# Mutating a minibinder against bacterial single-stranded DNA-binding protein

A tyrosine on one strand of the target, bacterial single-stranded DNA-binding protein, marked the middle of the site. A 66-residue minibinder lay along that strand and reached toward tryptophans in the target's tail. All structures and binding effects here were computed, not measured, so however plausible, they remain predictions.

Target sequence: MLNRCIFMGRLAADPELRKTGSGTSCCSFRLAVDRDYKGQDGQRATDWLNFVAWRGTAEFIARNFRRGQPMVVETKAQSRTYERDGQNHTVVEFVVDNAYFAGGKQTEQPADGGYERGEYGDAADEWRPPWEV

Starting binder: MKMYFVFLDRNGKIYAYEAESSLEELVRKFNELAKRVEEKGFDAIFMGMNLDVLLEVARREYERLR

In silico complex, binder last:
């Protein structure tokens, strides 16, 4: 069945990479996602959403994204039921399939963020941004 | 590693490019371009592995920014 939830938001904190008892990589993080409309104060309300990534996706996110950095996540919604005090509780979680970089006039620079410049060659001289063509 | 770069200009036109290099070089190039998109008349830049997702994100971002 179709199950796809796509979000763009800013990282609330540095992603934390962890290992399960079986050695599987796991990364949990929160994104600040602004709503599409402004409230009475002229400001957009913000939703703070929780995400989990596994294995290679977890390692990719933890390595390449930092607090305050904008990102796009492509996810699946999954429900999980747990018991507390003899009652069943259901929560919905967002499991990340892919993460994407984002930038532009609506985004802030990452806090302390970004990568140090390395001594790498350019990706390809054949490829140019649209303003250089 | 192959990734797509997607640019959104202020008029809603979307440009898509394919690039292949190490992840470190692709991220470095993205960060350089992201610093310049606004001065070059672009509202947003995106990078990732799935072009269809990036195109939809760019289209939705244009609608949000209008």
């Amino acid at each position: 069945m179709l199950n796809r939830c796509i979000f763009m938001g800013r990282l609330a904190a540095d992603p934390e990479l962890r290992k399960t008892g079986s050695g599987t990589s796991c990364c949990s993080f929160r994104l600040a996602v602004d709503r599409d409309y402004k409230g009475q104060d002229g400001q957009r309300a913000t939703d703070w959403l929780n995400f989990v990534a596994w294995r290679g996706t977890a390692e990719f996110i933890a390595r390449n994204f930092r607090r305050g950095q904008p990102m796009v996540v492509e996810t699946k919604a999954q429900s999980r039921t747990y018991e507390r005090d003899g009652q069943n509780h259901t929560v919905v979680e967002f499991v990340v399939d892919n993460a994407y970089f984002a930038g532009g006039k609506q985004t802030e620079q990452p806090a302390d963020g970004g990568y140090e410049r390395g001594e790498y060659g350019d990706a390809a001289d054949e490829w140019r941004p649209p303003w250089e063509v | 590693m192959k990734m797509y770069f997607v640019f959104l200009d202020r008029n809603g036109k979307i440009y898509a490019y394919e690039a292949e290099s190490s992840l470190e070089e692709l991220v470095r190039k993205f960060n350089e371009l992201a610093k310049r998109v606004e001065e070059k008349g672009f509202d947003a830049i995106f990078m990732g592995m799935n072009l269809d997702v990036l195109l939809e994100v760019a289209r939705r971002e244009y609608e949000r920014l209008r």

Each mutant was built on the baseline, the best design so far, and compared with it. The starting binder was the first baseline.

## V27H/L65H

Binder V27, in the first helix, rested on target F101 and Y115, while L65, ending the second helix, had no stable partner. Predicted binding strength persisted in the double mutant, and the baseline stood. In a shifted pose, H27 kept F101 and hydrogen-bonded to target N64, perhaps offsetting the loss of Y115. H65 remained unengaged.

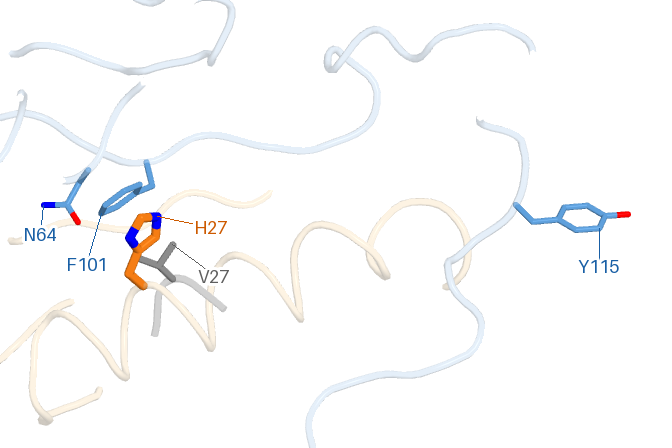
V27H near target N64, F101 and Y115, with the old side chain gray, the new one orange and target residues blue. Only one of the repeated predictions is pictured each time, with dashes for its possible hydrogen bonds; the text goes by what most predictions agree on, which may be fewer bonds.

## F30Y/N50L

Binder F30, in the first helix, lay against target F101 and A102. Loop residue N50 sat on target Y100 and hydrogen-bonded to it and E74. This form was predicted to grip far less tightly and was dropped. Y30 kept F101 and added hydrogen bonds to the target backbone at A102 and G103. L50 still touched Y100, but its hydrocarbon side chain could not replace the amide's hydrogen bonds, a plausible cost. Binder M3 also left target F60.

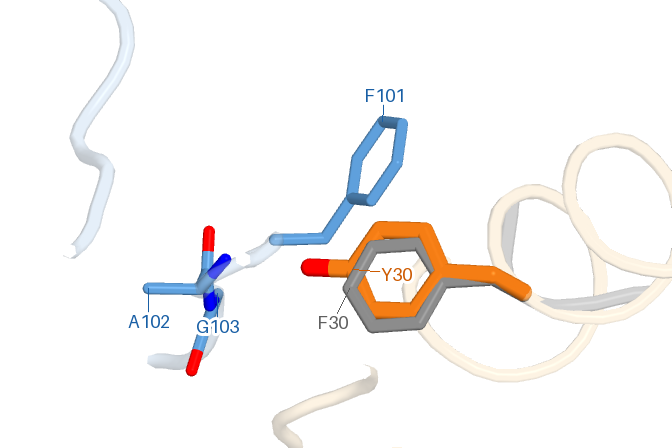
F30Y near target F101, A102 and G103, with the old binder overlaid on the new pose.

## E18W/N50L

Binder E18, on the second strand, grazed target W127, and N50 linked target E74 and Y100. The mutant was a weaker predicted hit than the baseline. W18 met target E126 and made a backbone hydrogen bond to W127, but the position 50 hydrogen bonds and the M3 contact with target F60 again vanished. Suspicion fell on the shared N50L.

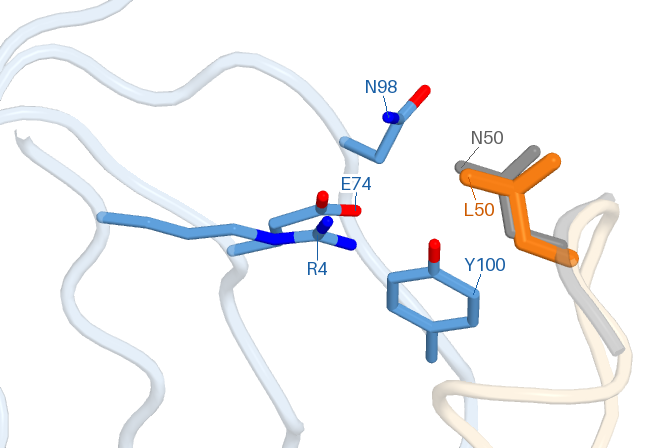
N50L among target R4, E74, N98 and Y100.

## L65Y

Binder L65 had no lasting contact with the target. The mutant's modelled grip was no tighter or looser than before, so it was not kept. The pose shifted, and Y65 reached target R44 and Q106, hydrogen-bonding to the latter. Contacts with such flexible polar side chains may have been worth little.

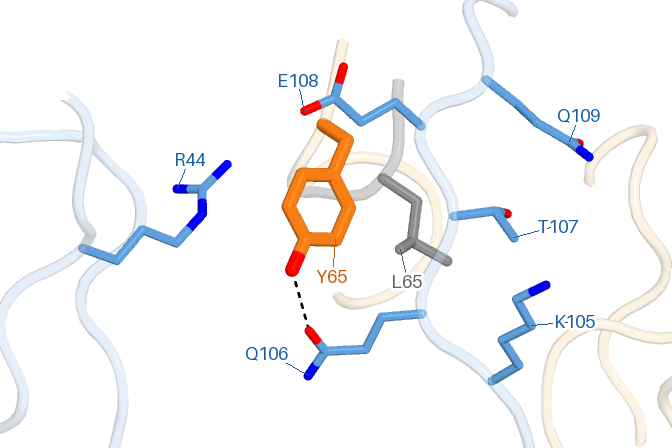
L65Y beside target R44 and the stretch from K105 to Q109.

## D43E

Binder D43, on the third strand, held target K105 through backbone hydrogen bonding, packing and a salt bridge. Once D43E was made, the predicted interaction was preserved, and the baseline stayed. E43 retained the backbone bond and salt bridge in a shifted pose, suggesting that either acid's length would serve.

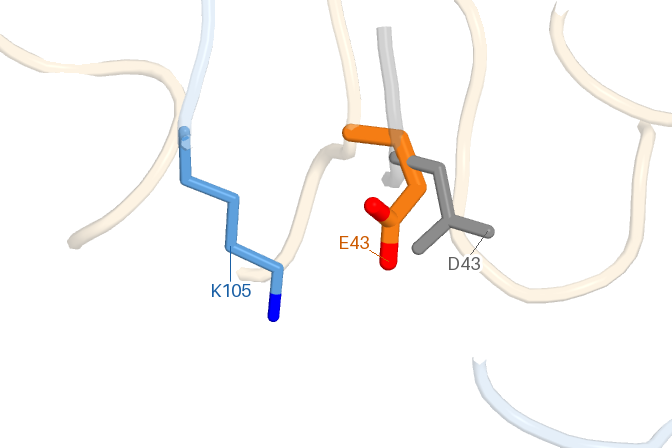
D43E opposite target K105.

## E18F/F30L

Binder E18 brushed target W127, and F30 covered target F101 and A102. The prediction marked this pair as probably neutral, and it was set aside. The binder adopted a different pose, with F18 skimming target G121 and W127 and L30 skimming target N3 and C5. The tie therefore said little about whether leucine suited the original site.

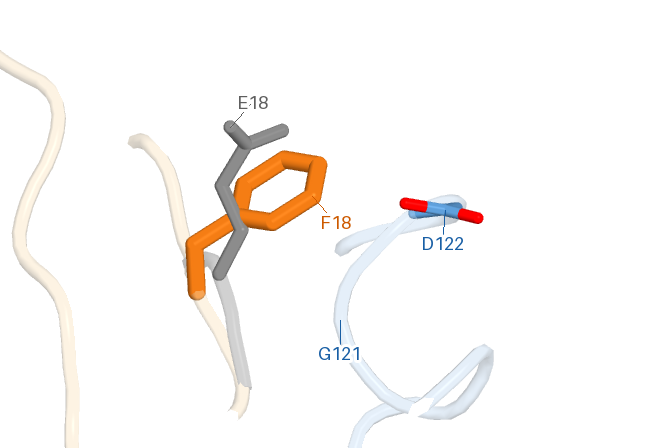
E18F near target G121 and D122, with the old binder overlaid on the new pose.

## I45S

Binder I45, on the third strand, lay over target G103 and paired with its backbone. Predicted binding strength shrank sharply, and the mutant was discarded. No reliable pose emerged. Serine has the same backbone groups, so the likely losses were isoleucine's hydrophobic cover and its preference for strand geometry.

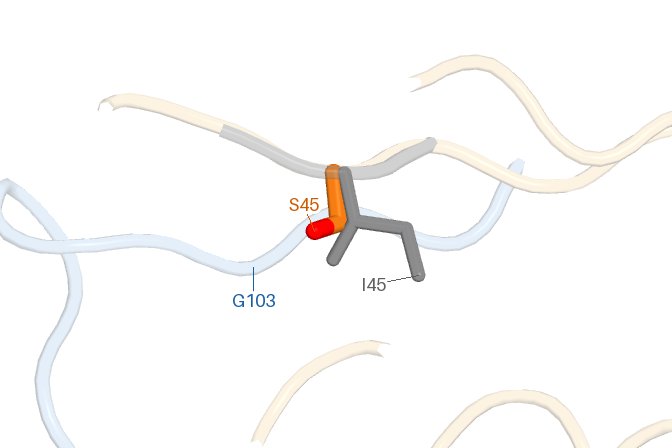
I45S at target G103, with the mutant overlaid on the earlier design's pose.

## R28K/V53A

Binder R28, in the first helix, only grazed target A123, while V53, in the second, pressed on target Y100. This form gripped much less tightly in the model and was rejected. K28 found no steady partner. A53 still touched Y100, but binder N50 lost its hydrogen bond to that tyrosine, and M3 left target F60. Valine's bulk may have steadied the Y100 cluster, although V53A was not tested alone.

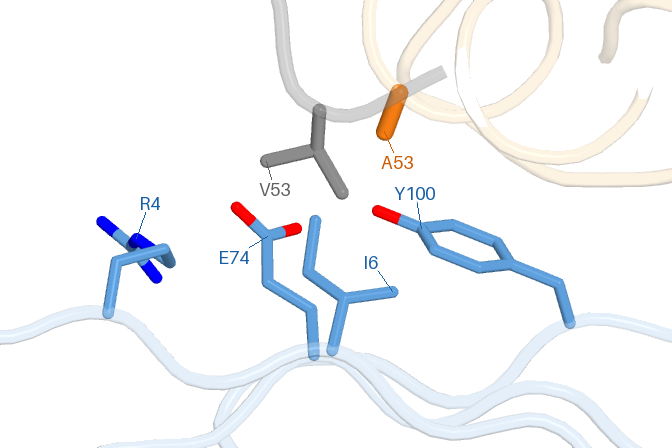
V53A among target R4, I6, E74 and Y100.

## E25Y/G48Y

Binder E25, in the first helix, skimmed target Y120 through A123, and G48, on the third strand, lay just within reach of target Y100. The double tyrosine mutant was a far weaker predicted hit and was dropped. It could not be placed with confidence. A ring replacing glycine may have crowded the paired strands, but the two mutations could not be separated.

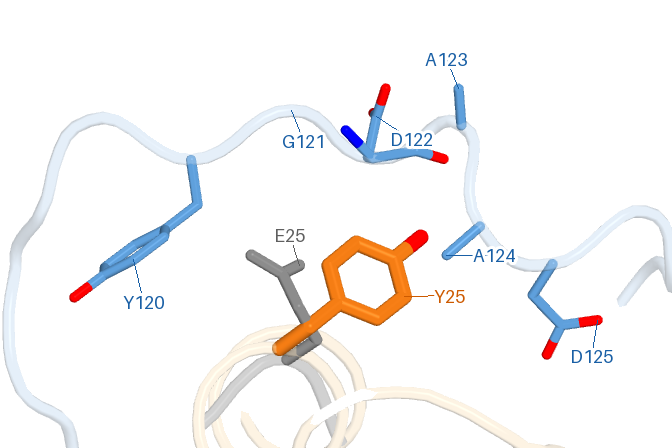
E25Y beside the target stretch from Y120 to D125.

## R36M/R64E

Binder R36, in the first helix, brushed target W131, and R64, in the second, sat near the like-charged target R44. The computed grip was looser than before, leaving the baseline in place. M36 settled on W131, but in the shifted pose E64 lay against target D36, apparently trading one repulsion for another. Binder D43 also stopped packing against target K105.

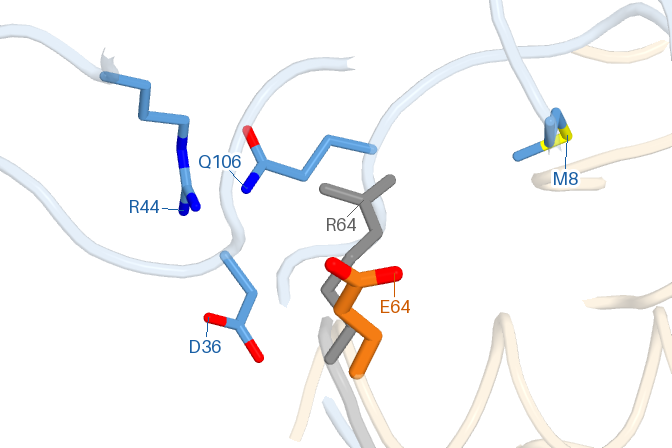
R64E among target M8, D36, R44 and Q106.

## F30V/V53G

Binder F30 contacted target F101 and A102, and V53 contacted target Y100. With both mutations made, the predicted interaction was severely undermined, and neither was kept. No dependable pose was found. Both removed hydrophobic bulk facing the target strand, and glycine may also have loosened the second helix.

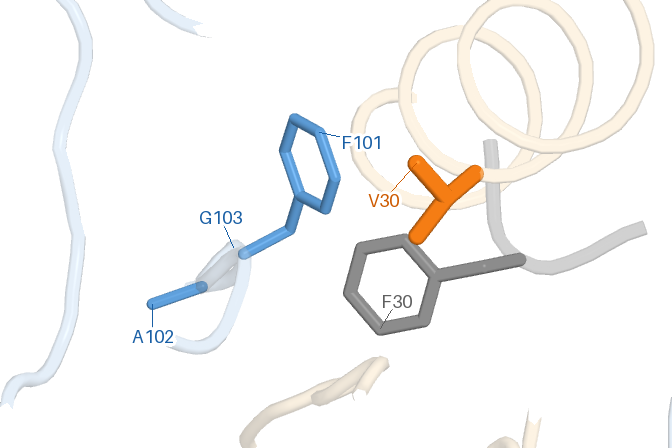
F30V facing target F101, A102 and G103.

## F30Y

Binder F30, lying on target F101 and A102, was now mutated alone. The prediction marked this as probably a better binder, and it became the baseline. Y30 kept a ring on F101 and hydrogen-bonded to the target backbone at A102 and G103, so the added hydroxyl likely explained the gain. As the pose shifted, binder V53 gained target I6 and M3 lost target F60, evidently a tolerable loss. The result also implicated N50L in the earlier F30Y/N50L decline.

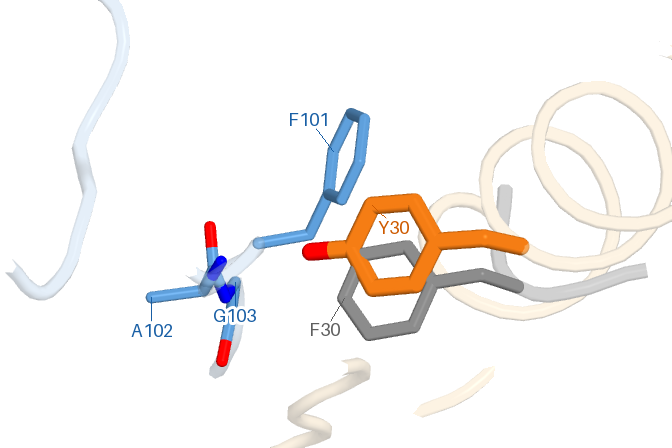
F30Y facing target F101, A102 and G103.

## L23D/K40M

In the first helix of the F30Y baseline, L23 touched target F60 and K40 touched target W131. Predicted binding strength grew, and both mutations were carried forward. D23 formed a salt bridge with target R63, while M40 lay on target W127, a natural match for a flexible nonpolar side chain. Either could have helped.

The pose shifted too. Binder I14 paired with the backbone of target V133, V27 gained target N64, and F42 gained target P129. Binder F5 lost target W127, and F7 lost target P130 and W131.

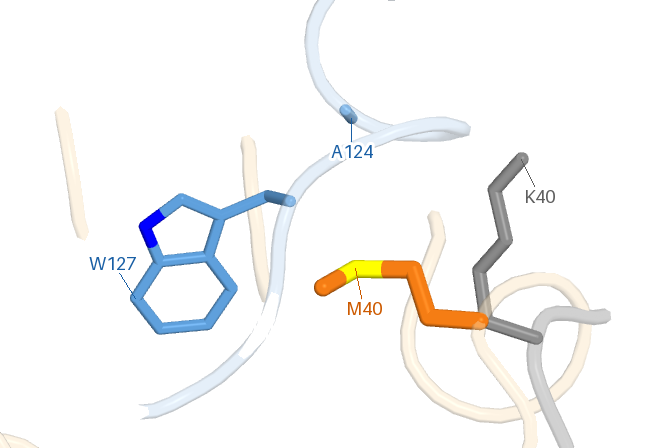
K40M near target A124 and W127, with the old binder overlaid on the new pose.

## E18D/M49P

Binder E18 now had no steady contact, and M49, in the loop after the third strand, only brushed target N98 and Y100. This form was predicted to grip more tightly and became the baseline. P49 nestled against N98 and Y100, whereas D18 merely grazed target W131. Proline may have stiffened the loop leading into binder N50, though neither mutation was isolated.

In the shifted pose, binder F42 exchanged target P129 for W127, Y17 lost target P130, and I14 no longer paired with target V133.

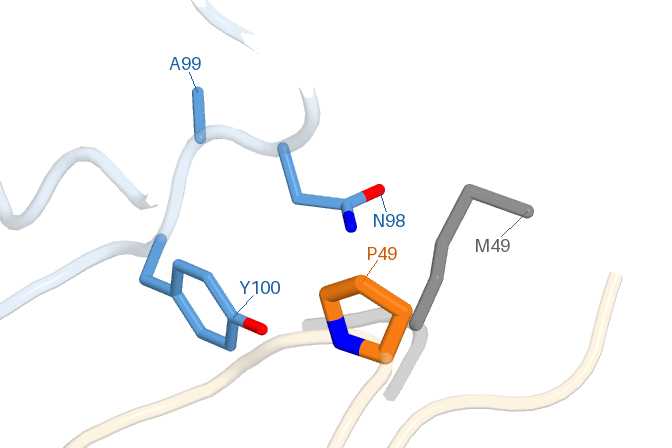
M49P beside target N98, A99 and Y100.

## L65M

Binder L65 made only glancing contact with target K105 in this baseline. The mutant was a comparable predicted hit and was not adopted. M65 had no stable partner, although the pose shifted and binder M3 regained target F60. As with histidine and tyrosine, the identity of this helix-end residue seemed to matter little.

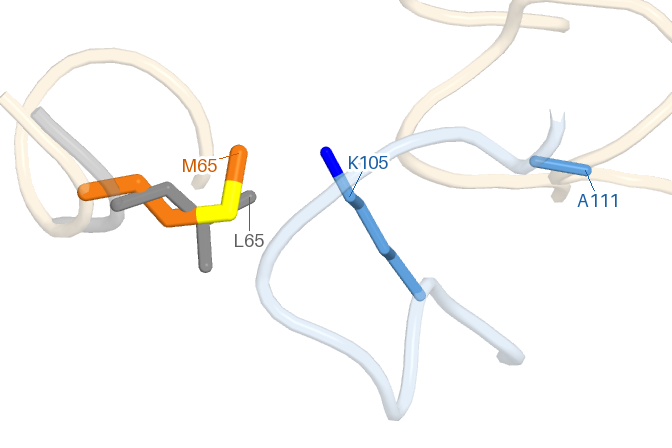
L65M near target K105 and A111.

## N50L/D52S

Binder N50 still hydrogen-bonded to target E74 and Y100, and D52, in the second helix, grazed target R4. The modelled grip was far looser than before, and the mutant was discarded. It yielded no trustworthy pose. Removing an acid near R4 may have contributed, but every mutant carrying N50L had now fallen behind, consistent with a need for the amide's hydrogen bonds.

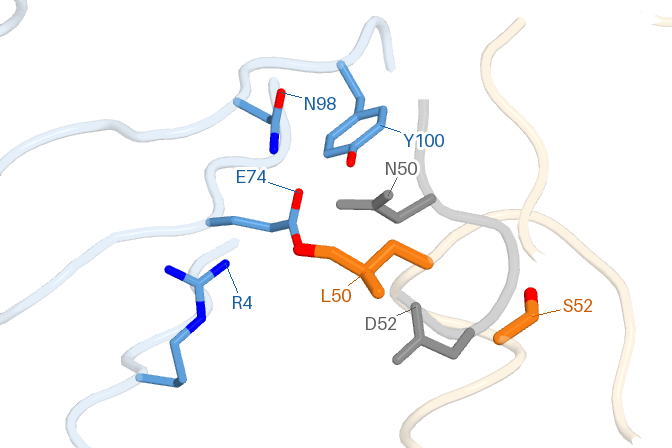
N50L/D52S among target R4, E74, N98 and Y100.

## E38L/M47Y

Binder E38, in the first helix, skimmed target G104 and K105. M47, on the third strand, lay against target F101 and paired with its backbone. Once these mutations were made, the predicted interaction was undermined, and the baseline held. L38 touched G104, and Y47 kept both kinds of contact with F101, but the pose shifted and binder V27 lost target N64. These contacts did not clearly explain the decline.

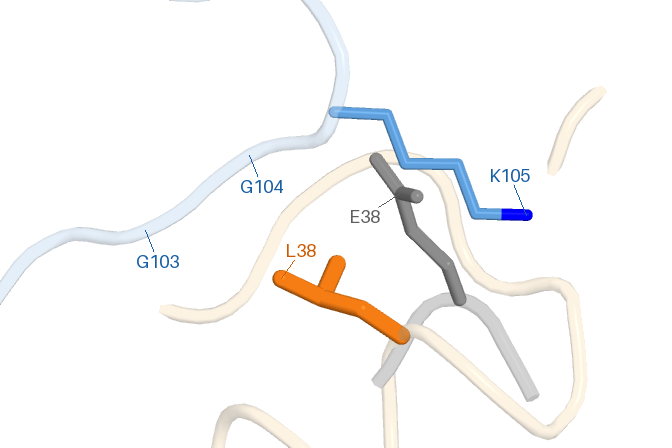
E38L near target G103, G104 and K105, with the old binder overlaid on the new pose.

## The final design

The best design carried E18D/L23D/F30Y/K40M/M49P. It was predicted to bind far better than the starting binder, with a confidently modelled interface.

Final binder: MKMYFVFLDRNGKIYAYDAESSDEELVRKYNELAKRVEEMGFDAIFMGPNLDVLLEVARREYERLR

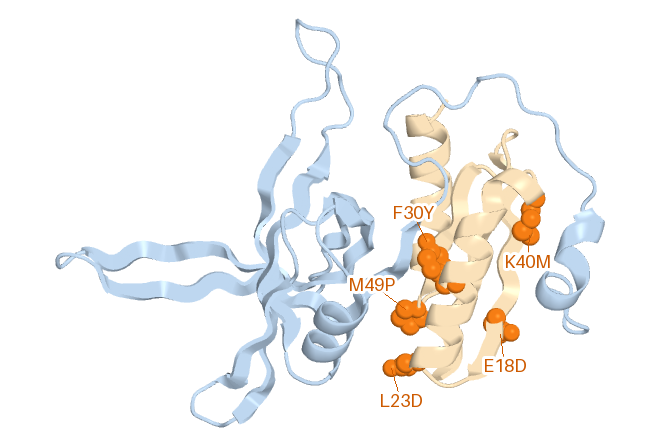
The final complex, with the target pale blue, the binder pale orange and side chains that differ from the start as orange spheres.

## What the predictions favored

The predictions favored a binder strand paired with the target backbone, through M47 to target F101, I45 to G103 and D43 to K105. Binder position 45 suited hydrophobic, branched isoleucine, and position 43 accepted either acid. Tyrosine at binder position 30, covering target F101 while bonding to the adjacent backbone, was the only mutation to improve predicted binding on its own.

Around target Y100, they favored hydrogen-bonding asparagine at binder position 50, surrounded by nonpolar P49, V53 and L54. Further hydrophobic contacts came from binder F46 on target M8 and A102, V57 on target V72, and V27 on target F60, N64 and F101. Target W127 gathered binder F7, Y17, M40 and F42, though tail contacts varied between poses. The salt bridge from binder D23 to target R63 was not among the final interface contacts, so its value remained uncertain.

The predictions argued against serine at binder position 45 and leucine at 50. On evidence from paired mutations only, they also discouraged shrinking V53, enlarging G48 or placing an acid at 64 near target D36. Substitutions at binder position 65 brought no predicted gain, even when they added contacts.